Design review of an antibody Fv against nucleoid-associated protein DCK95_05025

A methionine, lying among lysines and arginines on a helix near the C-terminus, is the most distinctive residue of this site on the nucleoid-associated protein DCK95_05025 from Anaerolineae. The site also takes in a proline and an isoleucine just downstream, and a histidine on an earlier helix.

Target sequence: MARGQKGLMDSENLMGQMREMQEHLKVAQKELEKEEISADVRGGAIKITFTGAQECKSVEIDPELLKTLDAAALEGLMMDVINKGLDRVRKHTMKKLGPISGMGR

Starting Fv: VH: QVQLVQSGAEVKKPGASVKVSCKASGYTFTDSSINWVRQAPGQGLEWIGVIYPYTEFTWLDQKFKDRVTITVDKSTSTAYMELSSLRSEDTAVYYCARDAEDVVGFAYWGQGTLVTVSS VL: EIVLTQSPATLSLSPGERATLSCRASESLGGFGLQILNWFQQKPGQPPKLLIHAGSELQSGVPSRFSGSGSGTDFTLTISSLEPEDFAVYFCQQEFSLPFTFGGGTKVEIK

The predicted pose of the binder on its target:
Amino acid sequence: MARGQKGLMDSENLMGQMREMQEHLKVAQKELEKEEISADVRGGAIKITFTGAQECKSVEIDPELLKTLDAAALEGLMMDVINKGLDRVRKHTMKKLGPISGMGR
Amino acid sequence: QVQLVQSGAEVKKPGASVKVSCKASGYTFTDSSINWVRQAPGQGLEWIGVIYPYTEFTWLDQKFKDRVTITVDKSTSTAYMELSSLRSEDTAVYYCARDAEDVVGFAYWGQGTLVTVSS
Amino acid sequence: EIVLTQSPATLSLSPGERATLSCRASESLGGFGLQILNWFQQKPGQPPKLLIHAGSELQSGVPSRFSGSGSGTDFTLTISSLEPEDFAVYFCQQEFSLPFTFGGGTKVEIK
């Protein structure tokens, strides 16, 4: 009797909380997709900007830096700034969504 | 500069309720969650729950779900934690805390609010 | 709920010594290529201070004598050479899944 009634109440509360969580996640994902997350190297001389949806929005390179680089040096700096940017996107996504969604599991 | 400023200390009797405030400044209030953590004298840290101000979604630790209500007032950038049916073991310092901007970790803490429950 | 077990409960050392603090999780804390385990320092009368996030990443403004390592379920905080201000209580904390939880703490005290 009491166990069955408690079990039903717990199940209804869980379903309500899951619905609220799903609604929150939809809103959070939509806001994340609008957010811009940047990374830079060489003191800002190369800057890359991603959205929270992992879309690259811009790449900015100081023209004066370009005068000093060959292709191999530029390729190395670009790899560094892209990976730094993707790392920041991953951390930001985890902050916004991860603990709630269980995405880290 | 991100700051979390909490309401002052409270002395309560068993069976009463307490509502602690946490006023946030230095950032857009709806951009980050607010967590509540308590610490009984000489004891460890105990997480109570979280609120996401934009949606007002909350999640409470199971042990508190029937006694704690966490809310926000977006117009004043203030979070609230209300604990009801107070017992002597609820005597603790209550903290609000926020994650850092780009990391998962509570970098910002309020100064703490001592709640003393005594007969 | 993920249980974090810290050991030892108390670590009695002298300034200049190396401190090694352990935190073991009841479940793996790895996700998105991150170890979602944080370390905090707390001195009497103060709120906790974040030292390490993501298992091993040093928070801005924290001295380099602090380092975090480990993955999955086993994590370590190391203080390479204790300074007088390092005698405090240290907590590990996970934000991998709700509910968030703290370890019981390790008190680092002067011998």

All structures and outcomes here come from computation, so they are plausible predictions that no measurement has confirmed. Binder residues are marked HC for the heavy chain or LC for the light chain, and unmarked residues belong to the target. Numbering runs sequentially along each chain and follows no antibody scheme. Each step is compared with the current lead, initially the starting Fv.

The variant HC Y52D has lower predicted affinity than the current lead. In CDR-H2, HC Tyr52 rests against the target's His24 and Ile100, and with aspartate there the model finds no reliable binding arrangement. A short, charged side chain is probably a poor substitute for a ring spanning those two residues.

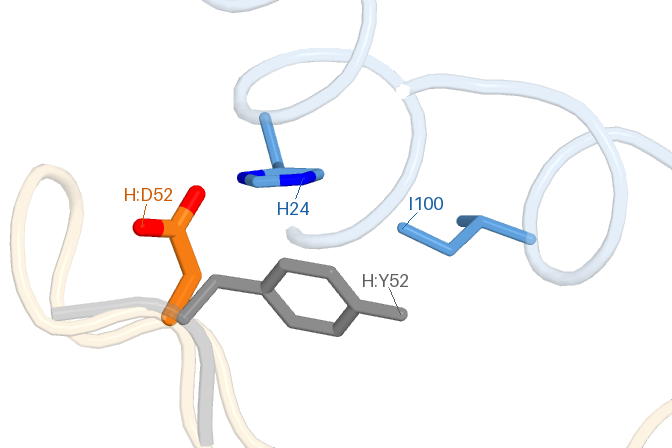
HC Y52D is overlaid on the earlier pose, with the old side chain gray, the new one orange, and target His24 and Ile100 blue. Here and below, any dashes link polar atoms that lie close in one sampled model; the text follows the consensus of the predictions, so the two can differ.

Taken on its own, LC G31Q is predicted to favor binding. The glycine in CDR-L1 only grazes Gly104, whereas glutamine reaches Met94, the central methionine. HC Val103 also meets Lys91, and LC Leu98 trades its packing against Pro99 for a hydrogen bond between their backbones. Extra cover for the methionine may explain the gain, and the swap is carried forward.

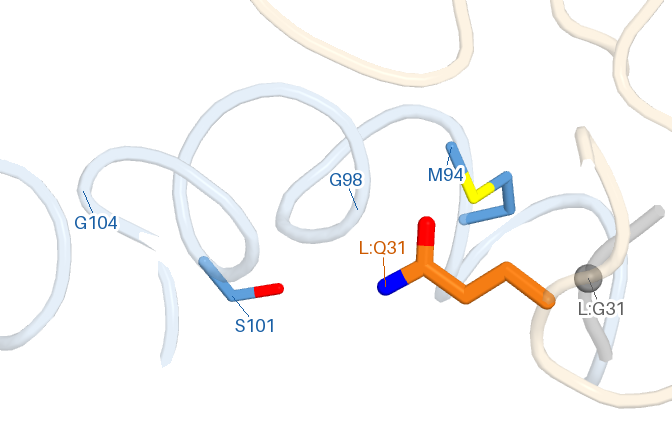
LC G31Q is shown with target Met94, Gly98, Ser101 and Gly104.

Carrying HC A100G, the binder is predicted to hold the target far more strongly than the current lead does. Both residues hydrogen-bond to Lys95 through the CDR-H3 backbone. HC Val104 takes over from HC Val103 against Lys91, and LC Leu98 settles back onto Pro99. These small changes hardly explain so large a gain, though glycine may allow a loop shape that a side chain hinders. This swap also joins the lead.

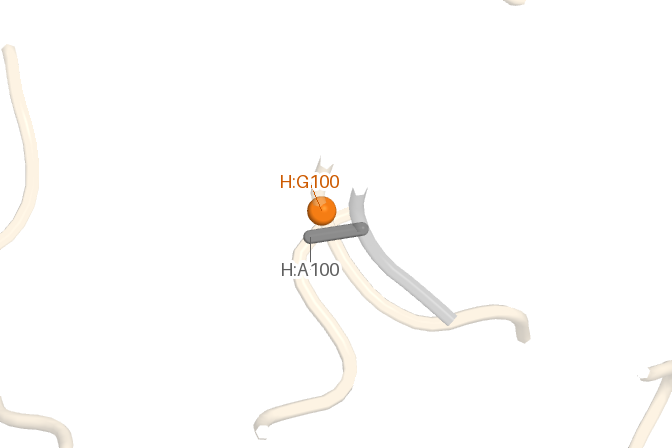
HC A100G is shown with no target residue near enough to draw.

For the variant HC G100L, modelled affinity is far lower than the current lead's. The backbone bond to Lys95 survives, but HC Val104 comes off both Lys91 and Met94. New contacts of LC Phe96 with Arg105 and LC Leu98 with Ile100 do not compensate. Bulk here seems to disturb CDR-H3 without adding a contact of its own.

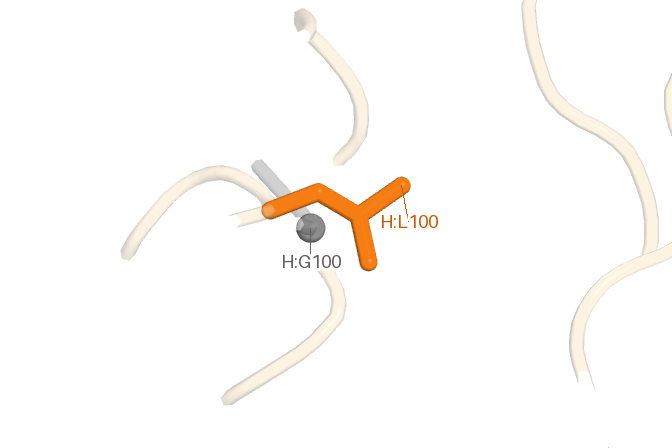
HC G100L is shown with no target residue within drawing range.

Taken together, HC G100A, LC Q31L and LC F96V appear to disfavor binding in the model. HC Ala100 keeps the bond to Lys95, LC Leu31 covers Met94 and Gly98, and LC Val96 reaches Arg105 where phenylalanine only skimmed the target. However, HC Asp99 leaves Lys95 and HC Val104 leaves Lys91. Restoring the alanine is the likely cost, given its earlier comparison with glycine, but the light-chain swaps cannot be judged separately.

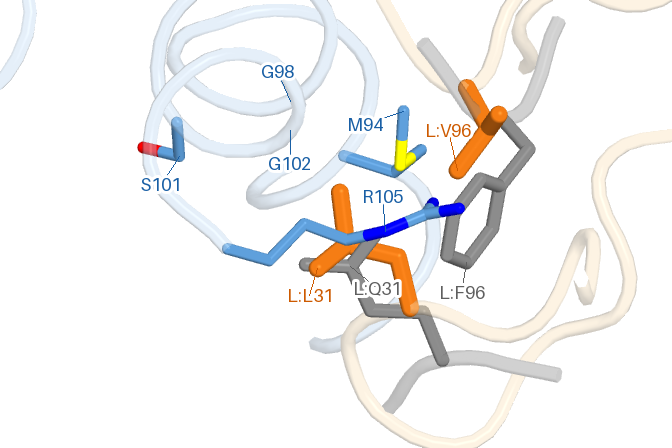
LC Q31L and LC F96V are shown with target Met94, Gly98, Ser101, Gly102 and Arg105.

With LC L34D, the computed interaction is weaker than that of the current lead. LC Leu34 lies across Arg90, Lys91 and Met94, while aspartate merely brushes Arg105. LC Gln31 loses Met94, and the heavy chain picks up contacts with Lys96. Although an acid might seem suited to this basic helix, the position probably needs a nonpolar partner for the methionine and the hydrocarbon stems of its neighbors.

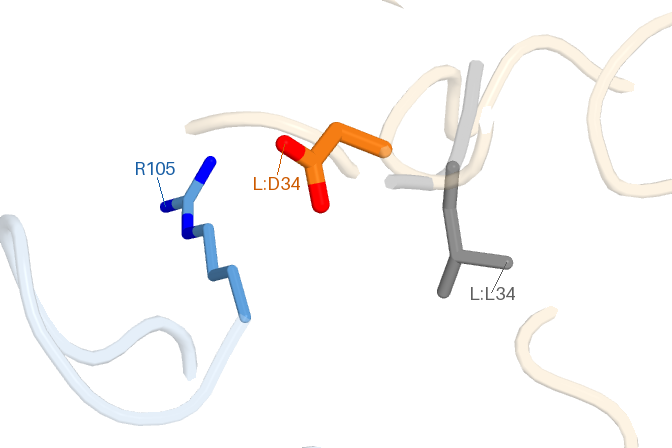
LC L34D is shown with target Arg105, the old binder overlaid on the new pose.

The variant HC V103W falls far below the current lead in predicted affinity. Valine scarcely reaches Lys95, and tryptophan lies against both Lys91 and Lys95. In exchange, HC Asp102 loses its salt bridge to Arg88, and HC Val104 loses Lys91 and Met94. The large ring seems to win its contacts by displacing more useful ones on either side.

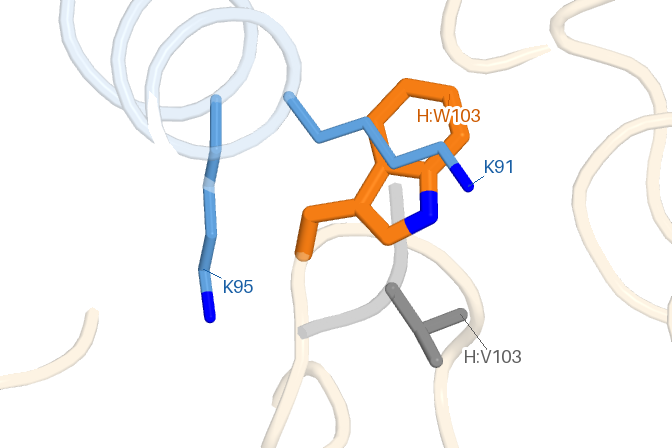
HC V103W is shown with target Lys91 and Lys95.

By itself, LC F32E is expected to disfavor binding. LC Phe32 covers Thr93 and Met94 and makes a backbone hydrogen bond to Arg90, but glutamate finds no lasting partner. LC Gln31 also loses Met94, and LC Leu34 loses Lys91, while the heavy chain again gains Lys96. This suggests that replacing a nonpolar CDR-L1 contact with an acid loosens the wider loop.

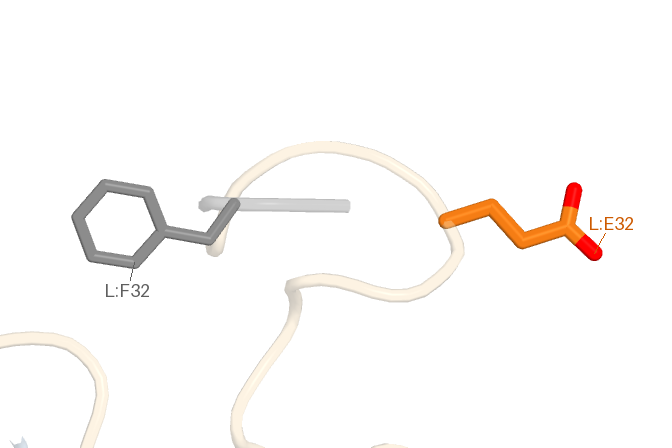
LC F32E is shown with the old binder overlaid on the new pose and no target residue near enough to draw.

Carrying HC Y52A, the binder forms a far weaker predicted interaction than the current lead. Alanine keeps only a glancing contact with His24 and none with Ile100. HC Phe57 gains Pro99, but LC Phe100 loses it and LC Leu34 loses Lys91. Since both alanine and aspartate fare poorly, loss of the large side chain is a better explanation than charge alone.

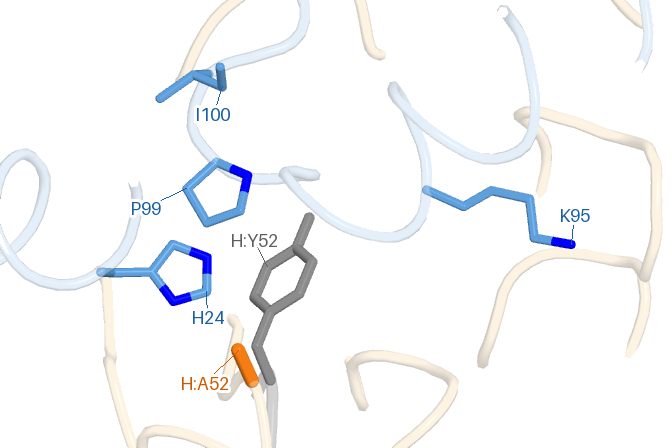
HC Y52A is shown with target His24, Lys95, Pro99 and Ile100.

The variant combining HC Y52F, HC F57Y and LC L34I has far lower computed affinity than the current lead. Both heavy-chain rings keep His24 but lose Ile100, with HC Phe52 now lying along Lys96, Leu97 and Gly98. LC Ile34 gives up Arg90, Lys91 and Met94 for a faint touch on Asp87. No single swap can be blamed, but together these conservative changes give up nonpolar contacts on both chains.

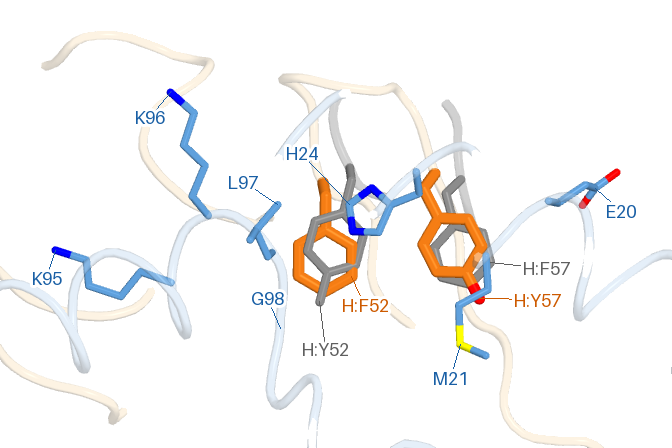
HC Y52F and HC F57Y are shown with target Glu20, Met21, His24 and Lys95 through Gly98.

On its own, LC L34S appears to weaken modelled binding. Serine holds none of leucine's contacts with Arg90, Lys91 and Met94. As with aspartate, LC Gln31 leaves Met94 and HC Glu101 loses its backbone bond to Lys95. Similar damage from a neutral residue points to the missing leucine surface as the common cause.

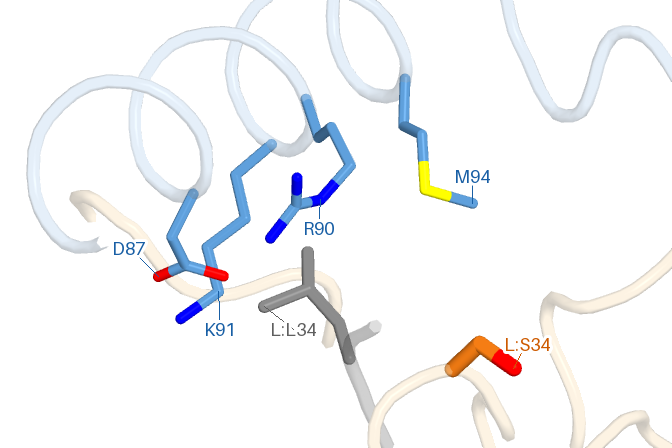
LC L34S is shown with target Asp87, Arg90, Lys91 and Met94.

With HC Y54F, HC F57E and HC V103I, the predicted interaction is far weaker than the current lead's. The binder shifts on the target. HC Phe54 keeps Glu31 but exchanges Val27 for Ala28, Lys96 and Leu97. HC Glu57 meets Arg3 in place of Glu20, Met21, His24 and Ile100, while HC Ile103 stays marginal, like the valine. HC Tyr52 and HC Thr55 both lose His24. Turning a well-packed ring into an acid is a plausible cause, though this step does not isolate it.

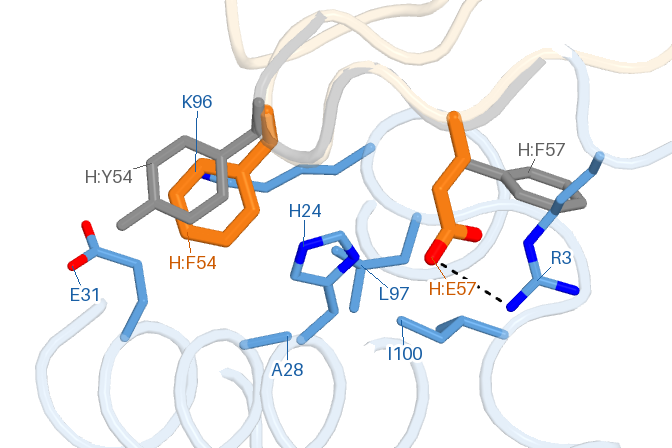
HC Y54F and HC F57E are shown with target Arg3, His24, Ala28, Glu31, Lys96, Leu97 and Ile100, the old binder overlaid on the new pose.

The variant with HC D99E, HC D102W and LC F96A has higher predicted affinity than the current lead. HC Glu99 lies against Lys95 as aspartate did. HC Trp102 gives up a salt bridge to Arg88 and a hydrogen bond to His92, but spreads its ring over both residues and Ile37. LC Ala96 remains at the fringe, while LC Gln31 and LC Phe32 close onto Gly98, the glutamine hydrogen-bonding to its backbone. Broader packing by tryptophan and room freed by alanine could each contribute. All three swaps are carried forward.

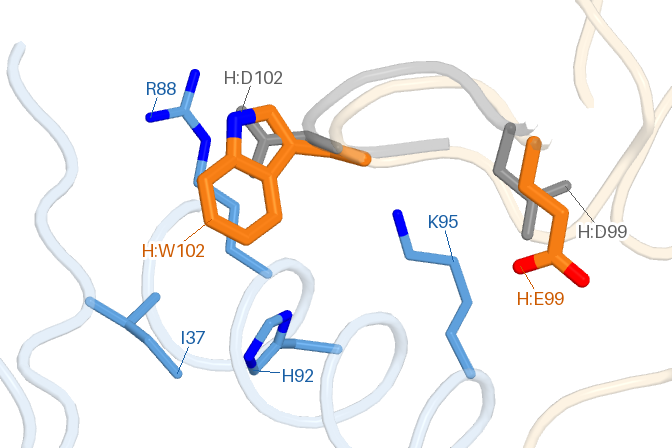
HC D102W and HC D99E are shown with target Ile37, Arg88, His92 and Lys95.

Taken alone, HC G100R is predicted to disfavor binding severely. Where glycine bonds to Lys95 through its backbone, the arginine variant yields no dependable complex. Repulsion from the target's lysines may contribute, but alanine and leucine also trail glycine, so size or backbone geometry is the more general inference.

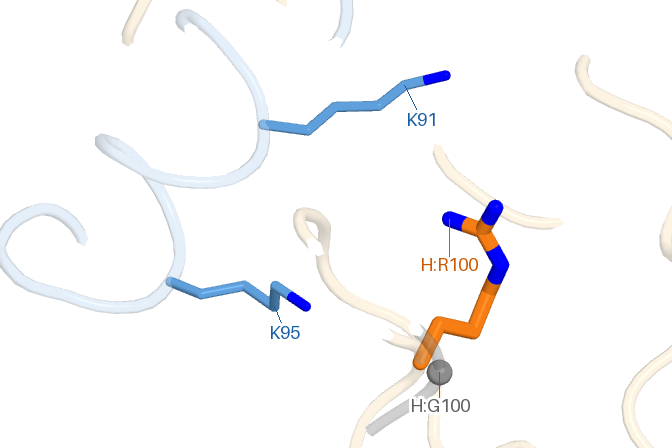
HC G100R is overlaid on the earlier pose with target Lys91 and Lys95.

Carrying LC A96N, the binder about matches the current lead in computed binding strength. Both side chains only skim Met94, Gly98, Pro99 and Gly102. LC Gln31 gains a hydrogen bond to the backbone of Gly102, while HC Trp102 loses His92. This CDR-L3 position seems to tolerate a modest polar residue, and the lead keeps alanine.

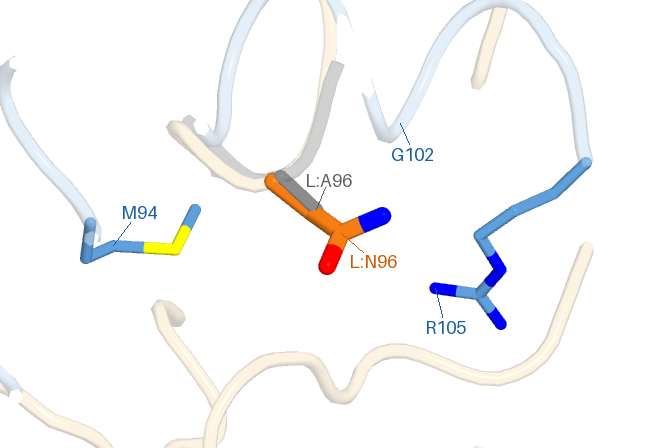
LC A96N is shown with target Met94, Gly102 and Arg105.

The variant LC L98M has lower expected affinity than the current lead. The new side chain still meets Pro99 and Met103, but the backbone hydrogen bond with Pro99 disappears. HC Trp59 also loses Gln17, and LC Ser97 loses Gly102. Branched leucine may position CDR-L3 better than the more flexible methionine.

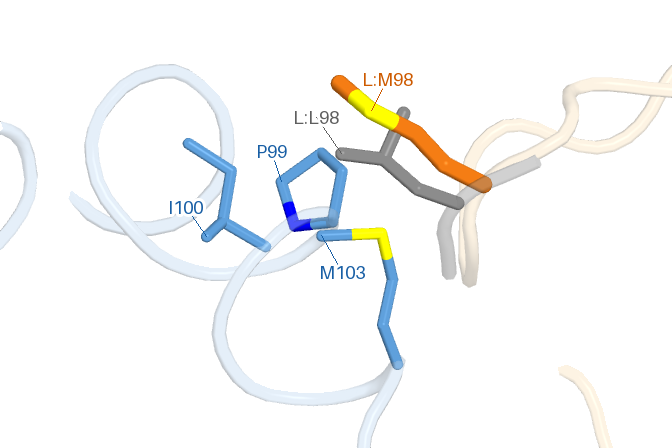
LC L98M is shown with target Pro99, Ile100 and Met103.

As a group, HC W59L, HC V104Y and LC A96Y strongly disfavor predicted binding. In the lead, HC Trp59 touches Gln17 and Met103, HC Val104 nestles among Lys91, Met94 and Lys95, and LC Ala96 makes little contact. The variant cannot be placed reliably, so its contacts offer no explanation. Losing the tryptophan's surface and crowding by either tyrosine are both possibilities.

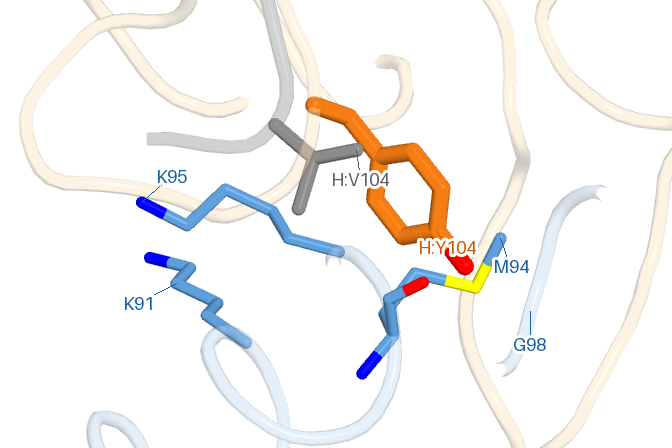
HC V104Y is overlaid on the earlier pose with target Lys91, Met94, Lys95 and Gly98.

With HC W102Y, LC H53Q and LC S97Y, the modelled interaction is weaker than that of the current lead. HC Tyr102 keeps Ile37 and Arg88 but loses His92. The framework residue LC Gln53, like the histidine, hardly reaches Lys91. LC Tyr97 keeps Gly102 and trades Met103 for packing and a hydrogen bond with Arg105. The lost contacts may outweigh the new ones, but the individual effects are unresolved.

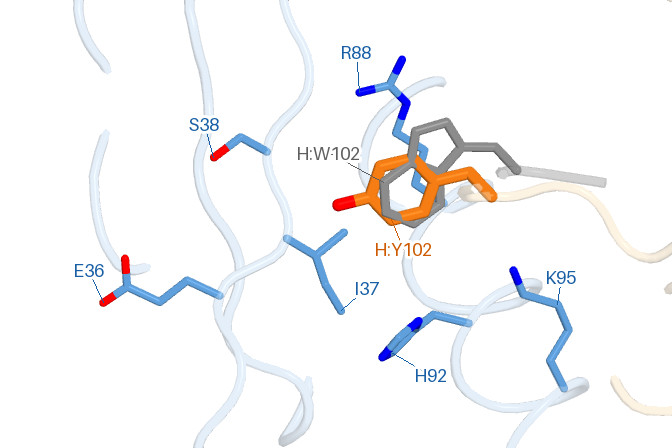
HC W102Y is shown with target Glu36, Ile37, Ser38, Arg88, His92 and Lys95.

The best design overall carries HC D99E, HC A100G, HC D102W, LC G31Q and LC F96A. It is predicted to bind far better than the starting Fv, and its interface is modelled with confidence.

Final Fv: VH: QVQLVQSGAEVKKPGASVKVSCKASGYTFTDSSINWVRQAPGQGLEWIGVIYPYTEFTWLDQKFKDRVTITVDKSTSTAYMELSSLRSEDTAVYYCAREGEWVVGFAYWGQGTLVTVSS VL: EIVLTQSPATLSLSPGERATLSCRASESLGQFGLQILNWFQQKPGQPPKLLIHAGSELQSGVPSRFSGSGSGTDFTLTISSLEPEDFAVYFCQQEASLPFTFGGGTKVEIK

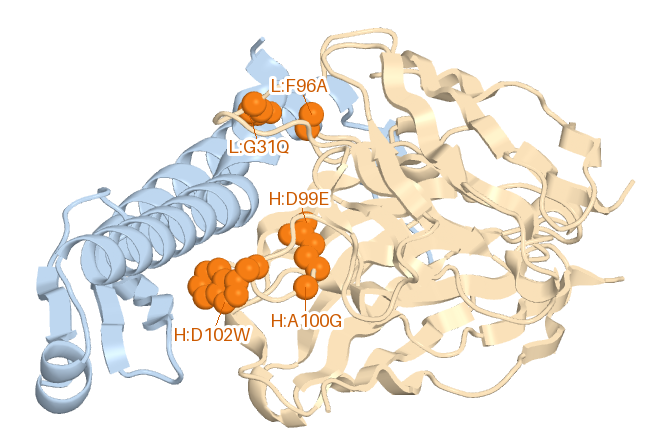
The whole final complex is shown with the target pale blue, the binder pale orange and the side chains that differ from the start as orange spheres.

The predictions favor a binder that surrounds Met94 with closely fitting, uncharged side chains. LC Phe32, LC Leu34, LC Ile36 and HC Val104 supply the nonpolar surface, and LC Gln31 adds cover and a hydrogen bond to Gly98. In CDR-H3 they favor HC Gly100, which joins HC Glu101 in holding Lys95 through the backbone. HC Trp102 appears to suit the patch formed by Ile37, Arg88 and His92, although its benefit is seen only alongside HC Glu99 and LC Ala96.

Around His24 and Ile100, the predictions favor keeping the aromatic HC Tyr52 and HC Phe57, supported by the hydrogen bond from HC Thr55. At Pro99 they favor LC Leu98 with its backbone bond intact, while LC position 96 accepts alanine or asparagine. They argue against adding a side chain at HC position 100, placing tryptophan at HC position 103, shrinking HC Tyr52, or exchanging the nonpolar contacts of CDR-L1 for acidic or small polar residues, however basic the facing helix looks.